# A nanobody against a DinB-like protein from Cytophagales

An arginine in a loop of the target, a DinB-like domain-containing protein from Cytophagales, meets both CDR2 and CDR3 of the starting nanobody. All structures and binding effects described here are computed, and none is measured.

Target sequence: MTTIDQYKEFLTQQIPEMLTHLKADTEPKWGMMTAQHMLEHLAKVTKSSIKSYGAPPAEPTEGQLKFKAFVNDGIPFRKNDTKKGKLEDLFYSTIDEAKTAVVEAVNRFYNAFEQTPDLQPYNPIMGALSFKELQTFHDKHFRHHFEQFGLLKTADL

Starting nanobody: QVKLEESGGGLVQAGGSLRLSCAASERKNSIVADAWFRQAPGAEREFVAVINVERPRPYYADSVKGRFTISRDNAKVTVYLQMNNLKREDTAVYFCAVEVDLKFEGIPLYPWYWGQGTQVTVSS

Numbering runs sequentially along each chain rather than following an antibody scheme. That arginine is the target's Arg78. Each candidate is built from the best design so far, the parent, and compared with it. Substitutions are always in the binder.

## CDR3 and the target loop around Arg78

The first candidate combines Tyr59Val in CDR2 with Tyr110Asp in CDR3. In the parent, Tyr59 grazes the target's Arg78 and Tyr110 rests against its Lys83. Predicted affinity is far lower. The complex cannot be modelled reliably, so the cost of removing either ring is unknown.

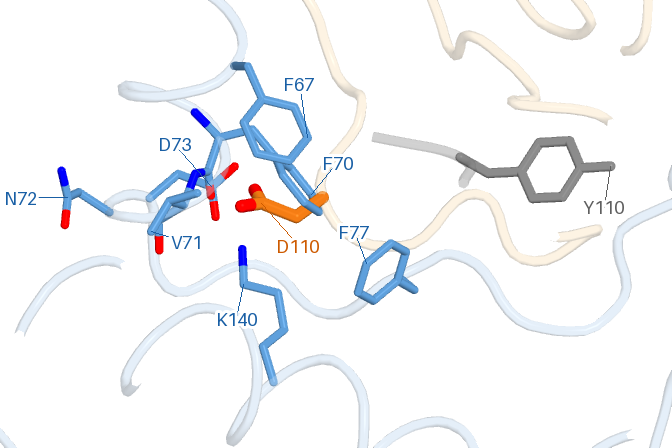
Tyr110Asp on the parent's pose near target Phe70, Asp73 and Phe77, with the old side chain gray, the new one orange and target residues blue. Here and below, any dashes link polar atoms that lie close in one sampled model; some don't hold up in repeat predictions, and the text doesn't count them.

Tyr110Trp alters the same Lys83 contact and comes with Asn29Ser, at a CDR1 position with no lasting target contact. The result is a large predicted loss. Ser29 also stays clear, and Trp110 only brushes target Phe77 and Asn80. New framework contacts with target Lys66 and Ile75 do not compensate, and the bulkier ring may fit this loop poorly.

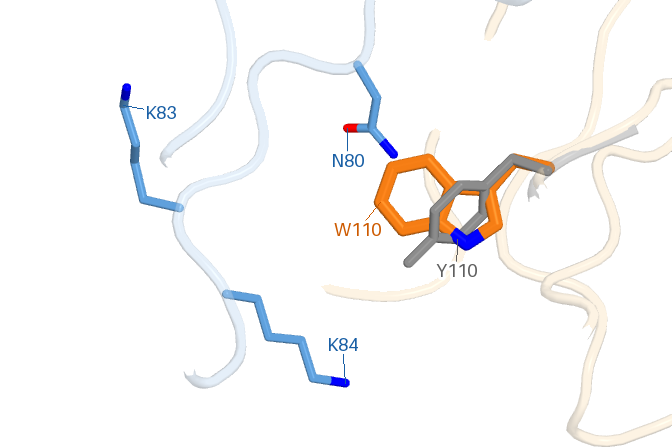
Tyr110Trp beside target Asn80, Lys83 and Lys84.

The next candidate carries Asn29Gln, Asp101Ser, Pro108Tyr and Leu109Ile. Asn29 is free of the target, Asp101 and Pro108 graze its Lys84 and His41 respectively, and Leu109 lies against its Phe137 and His141. Computed binding goes up, and this candidate becomes the parent. Ile109 contacts target Val45, Phe77 and Phe137, Tyr108 brushes His41 and Glu88, and Gln29 and Ser101 make no steady contact. Isoleucine's branched shape may suit this hydrophobic pocket, although no substitution is tested alone.

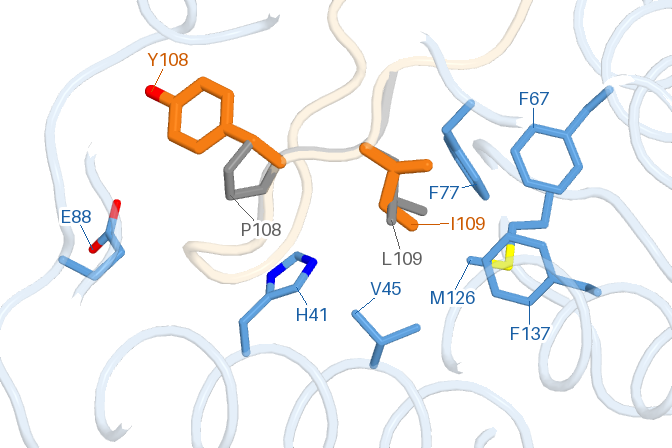
Leu109Ile and Pro108Tyr with target His41, Val45, Phe77, Glu88 and Phe137.

## CDR3 against the target helices

Phe104Leu, Tyr108Trp, Ile109Phe and Tyr110Leu come together. Phe104 sits against target Asn123 and Ile125, Ile109 occupies the pocket, Tyr108 skims His41 and Glu88, and Tyr110 now skims Phe77, Lys84 and Gly85. Predicted affinity is much lower. Leu104 contacts Asn123 and Met126, Phe109 keeps Phe77 and Phe137 but not Val45, and positions 108 and 110 remain marginal. The binder's Trp112 loses its hydrogen bond to the backbone of target Pro76, suggesting that the altered side chains unsettle CDR3.

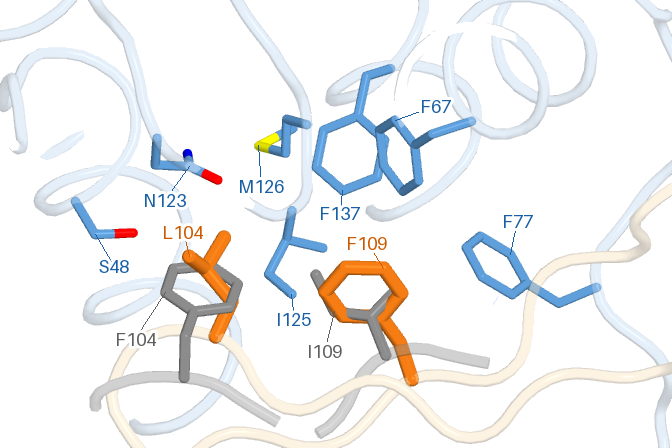
Ile109Phe and Phe104Leu among target Phe77, Asn123, Met126 and Phe137.

Ile107Leu is paired with Tyr113Glu. Ile107 lies against target Lys44 and Val45, while Tyr113 leans on Lys66 and hydrogen-bonds to the Gly63 backbone. The pair is expected to hurt greatly, and no trustworthy pose emerges. Glutamate might complement a lysine, but it probably cannot replace the ring's packing.

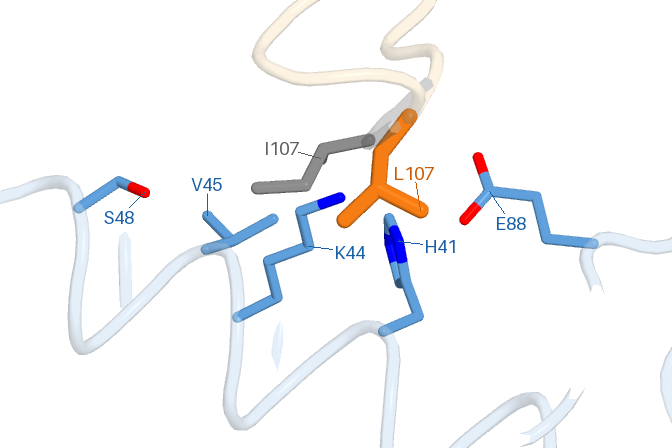
Ile107Leu near target His41, Lys44 and Val45.

Another candidate combines Lys103Ile, Phe104Asn, Tyr110Trp and Trp112Ile. Lys103 grazes target Ile125, and Phe104 and Tyr110 have the contacts just described. Trp112 lies against target Phe70 and Arg78 while bonding to the Pro76 backbone. Computed binding falls steeply, with the nanobody's placement uncertain. Isoleucine lacks both the flat ring and the hydrogen-bond donor of tryptophan, one plausible cause among several.

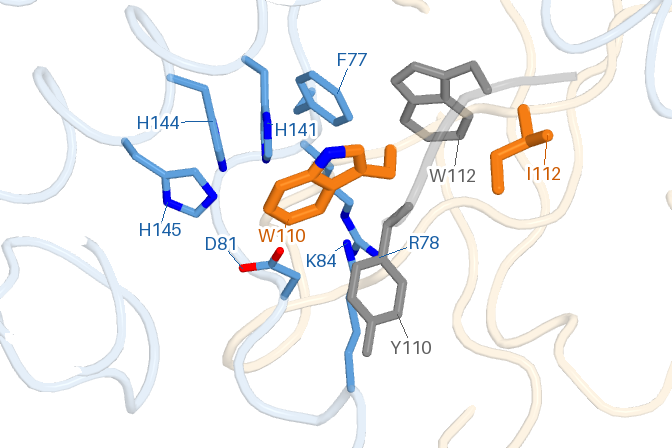
Tyr110Trp and Trp112Ile on the parent's pose, with target Phe77, Arg78 and Lys84.

## Arg78 and the Ile125 patch

Asn52Asp changes a CDR2 residue that hydrogen-bonds to target Arg78, and Phe104Trp changes the ring against Asn123 and Ile125. This yields a predicted gain, and both substitutions pass into the new parent. Asp52 forms a salt bridge with Arg78. Trp104 covers target Ile125 and Met126 and hydrogen-bonds to Ser48, which phenylalanine's side chain cannot do. The binder's Glu105 also gains a salt bridge with target Lys51, and Ile109 reaches His141. Better charge pairing and a larger ring with a polar edge may both contribute.

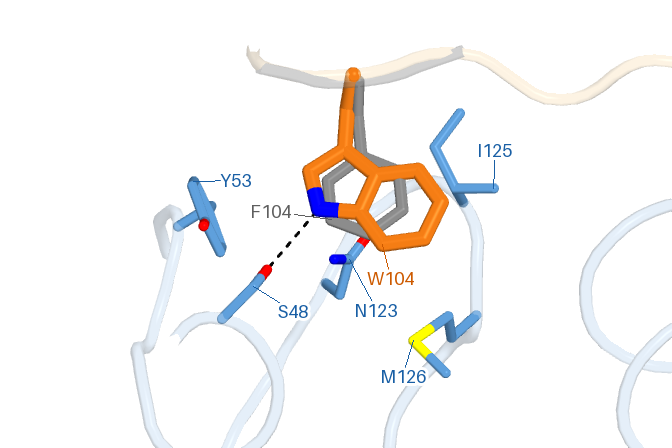
Phe104Trp with target Ser48, Asn123, Ile125 and Met126.

Asp52Lys, Glu99Ser, Lys103Tyr and Ile109Leu follow. Asp52 and Glu99 both form salt bridges with target Arg78, and Glu99 also pairs with Lys84. Lys103 grazes Ile125, and Ile109 contacts Phe77 and His141. Predicted affinity drops sharply, and the nanobody adopts another pose. Lys52 has no steady partner, Ser99 and Leu109 make only glancing contacts, and Tyr103 meets target His144 and His145. Removing both acids and adding a positive charge probably undoes the hold on Arg78.

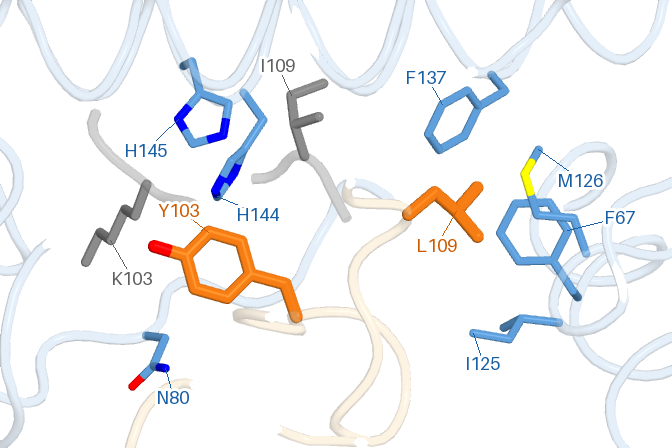
Ile109Leu and Lys103Tyr, with the parent laid onto the candidate's pose, near target Met126, Phe137, His144 and His145.

Asp52Asn restores the original residue at the Arg78 salt bridge, alongside Arg55Ile, Gly106Ala and Tyr108Ile. These three positions touch the target lightly: Arg55 at Thr82, Gly106 at Lys44 and Glu88, and Tyr108 at His41, Lys86 and Glu88. A large loss is predicted, without a dependable pose. Earlier parents accommodate Asn52, so the reversion alone is an unlikely explanation, and the contacts leave the cause open.

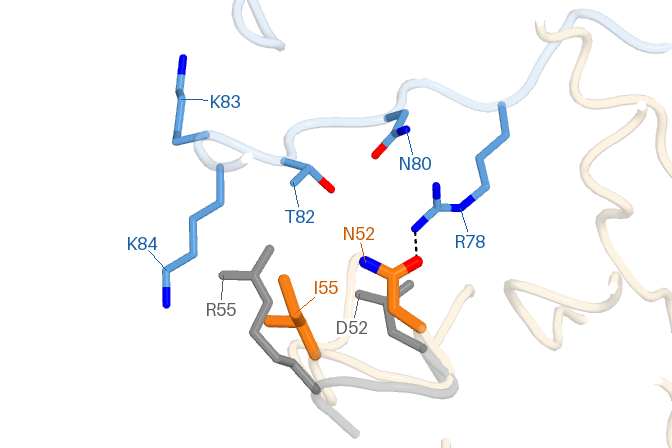
Asp52Asn and Arg55Ile near target Arg78, Thr82 and Lys84.

## The hydrophobic face of CDR3 and its edges

Trp104Thr and Trp112Ile replace the rings that engage target Ser48, Ile125 and Met126 at one site, and Phe70, Pro76 and Arg78 at the other. Computed binding goes far down, and the model settles on no clear arrangement. The smaller side chains probably leave both surfaces poorly covered.

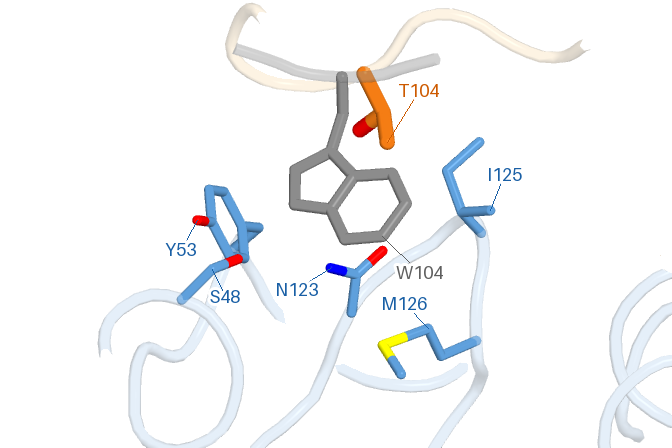
Trp104Thr on the parent's pose, with target Ser48, Ile125 and Met126.

Ile109Pro alters the contact with target Phe77 and His141, and Tyr113Ile the contact with Gly63 and Lys66. Together they are expected to hurt badly, leaving the pose in doubt. Proline may distort the CDR3 backbone, and isoleucine has no hydroxyl to offer Gly63.

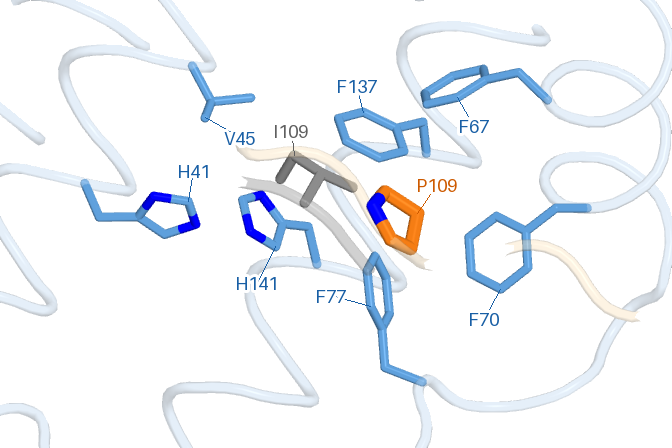
Ile109Pro among target Val45, Phe77, Phe137 and His141.

Glu105Leu accompanies Pro111Ile. Glu105 forms a salt bridge with target Lys51 and both touches and hydrogen-bonds to Tyr53, while Pro111 nestles against Phe67 and Phe70. Predicted affinity is lower. Ile111 keeps both phenylalanines, but Leu105 retains only nonpolar contact with Tyr53. The binder's Trp104 and Tyr113 lose their hydrogen bonds, although Tyr108 gains a backbone bond to target Glu88 and Ile109 trades His141 for Val45. The lost polar interactions probably outweigh these gains.

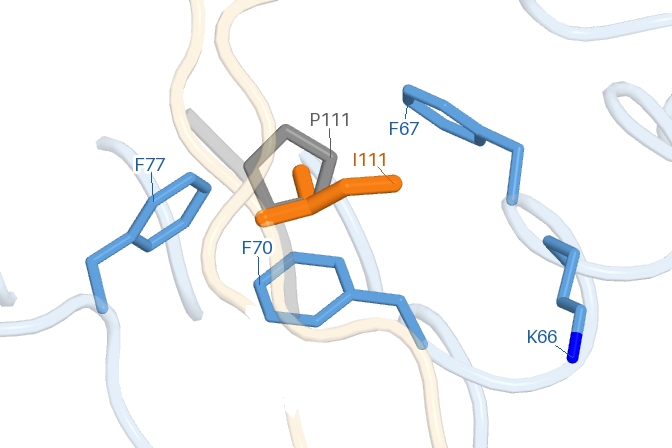
Pro111Ile beside target Phe67 and Phe70.

## CDR2 and CDR3 across the site

Asp52Val, Ile107Tyr, Tyr110Trp and Tyr113Leu span the interface. Asp52 pairs with target Arg78, Ile107 contacts Lys44 and Val45, and Tyr113 contacts Gly63 and Lys66. In this parent, Tyr110 rests on Lys84 and hydrogen-bonds to the Gly85 backbone. The predicted loss is large and the binding geometry unresolved. Losing the acid and the hydroxyls at 110 and 113 may matter, as may crowding at 107.

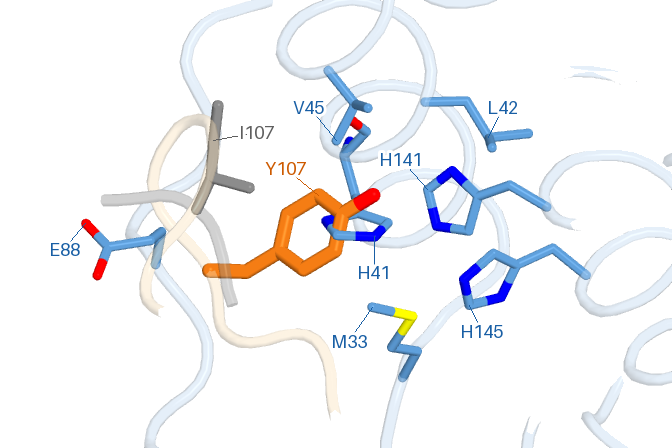
Ile107Tyr on the parent's pose, near target His41, Val45 and Glu88.

Ala33Tyr in CDR1 joins Asp52Glu, Ile109Leu and Tyr110His. Ala33 grazes target Arg78 and Asp52 pairs with it, while Ile109 contacts Phe77 and His141, and Tyr110 contacts Lys84 and Gly85. Computed binding is much weaker, and no credible complex is found. Glutamate preserves the charge, but it and the bulky Tyr33 may crowd the arginine.

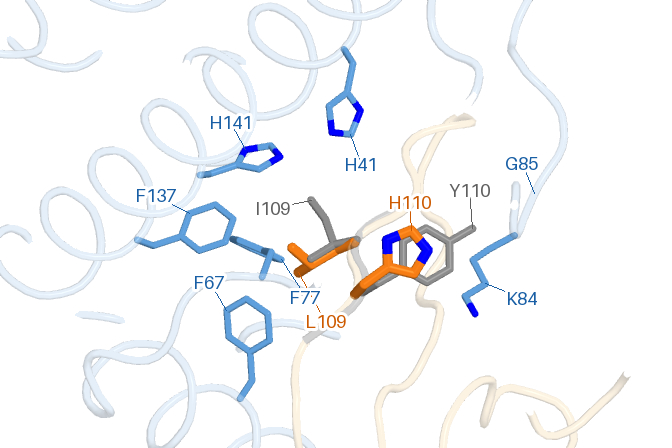
Ile109Leu and Tyr110His on the parent's pose, with target Phe77, Lys84, Gly85 and His141.

Glu105Leu returns with Trp112Ala, replacing the residues that engage target Lys51 and Tyr53, and Phe70, Pro76 and Arg78, respectively. Predicted affinity is far lower, and the pose shifts. Leu105 moves to target His41 and Val45, and Ala112 merely brushes Lys66. Despite new polar contacts elsewhere, the binder's Glu99 loses Lys84, Trp104 loses its bond to Ser48, and Asp62 approaches the like-charged target Asp156. The loss exceeds that of the earlier Glu105Leu candidate, consistent with Trp112 acting as an anchor.

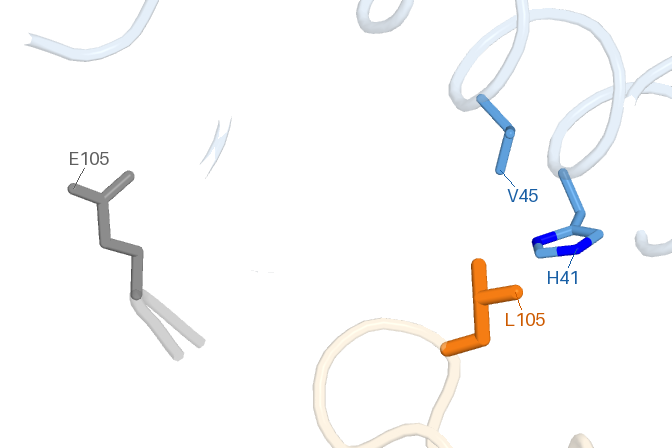
Glu105Leu near target His41 and Val45, with the parent laid onto the candidate's pose.

Asp52Ala comes with Leu102Phe, Tyr108Thr and Tyr110Thr. Asp52 pairs with target Arg78, Leu102 contacts Phe67 and Ile125, Tyr108 skims His41, Lys86 and Glu88, and Tyr110 holds Lys84 and Gly85. The combination is expected to hurt severely, and its pose is unreliable. Alanine cannot form the salt bridge, and threonine is probably too short to replace Tyr110.

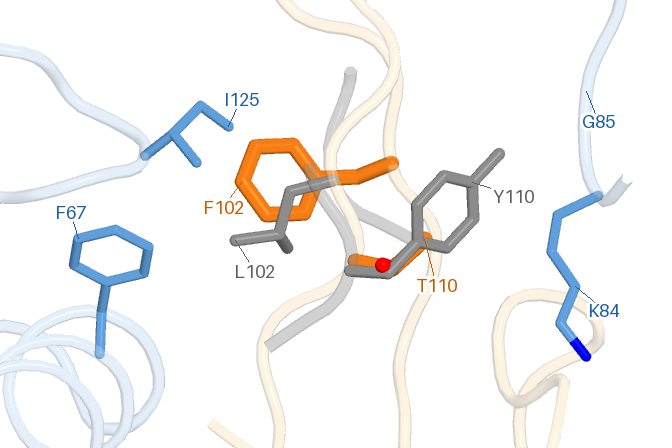
Tyr110Thr and Leu102Phe on the parent's pose, with target Phe67, Lys84, Gly85 and Ile125.

Glu99Thr, Leu102Ala, Gly106Ser and Ile109Ser all lie in CDR3. Glu99 bridges target Arg78 and Lys84, Leu102 contacts Phe67 and Ile125, Gly106 grazes Lys44 and Glu88, and Ile109 contacts Phe77 and His141. Computed binding goes down sharply, with the nanobody docked differently. Thr99 meets Ile125, Ser106 brushes Asn80, and Ala102 and Ser109 have no lasting contact. Losing charge pairing and hydrophobic bulk together probably dislodges the loop.

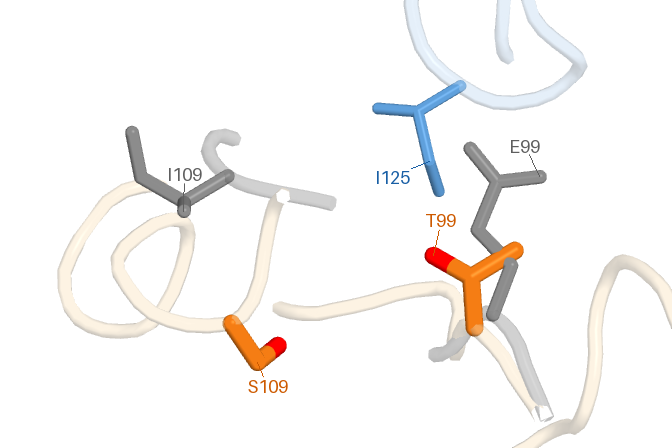
Ile109Ser and Glu99Thr near target Ile125, with the parent laid onto the candidate's pose.

## What the target favors

The best design carries Asn29Gln, Asn52Asp, Asp101Ser, Phe104Trp, Pro108Tyr and Leu109Ile. Its predicted affinity is far higher than that of the start, and its interface is modelled with confidence.

Final nanobody: QVKLEESGGGLVQAGGSLRLSCAASERKQSIVADAWFRQAPGAEREFVAVIDVERPRPYYADSVKGRFTISRDNAKVTVYLQMNNLKREDTAVYFCAVEVSLKWEGIYIYPWYWGQGTQVTVSS

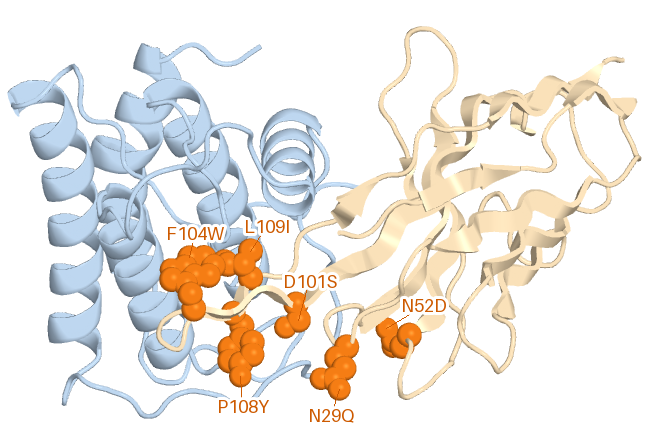
The final complex, with the target pale blue, the binder pale orange and side chains that differ from the start as orange spheres.

Because every candidate combines substitutions, preferences at single positions are inferences. The predictions favor acids facing the target's basic residues: Asp52 and Glu99 at Arg78, Glu99 also at Lys84, and Glu105 at Lys51. They favor nonpolar side chains across the middle of CDR3, with Leu102, Ile107, Ile109 and Pro111 covering target Val45, Phe67, Phe70, Phe77 and Ile125.

Aromatic side chains that also hydrogen-bond complete the modelled interface: Trp104 at target Ser48, Tyr110 at Gly85, Trp112 at Pro76 and Tyr113 at Gly63. The binder's framework adds Phe37, Arg45 and Trp114 around target Ile75. The predictions disfavor combinations that remove the acids, shrink these rings, enlarge Tyr110 to tryptophan, or put proline or a small polar residue at position 109.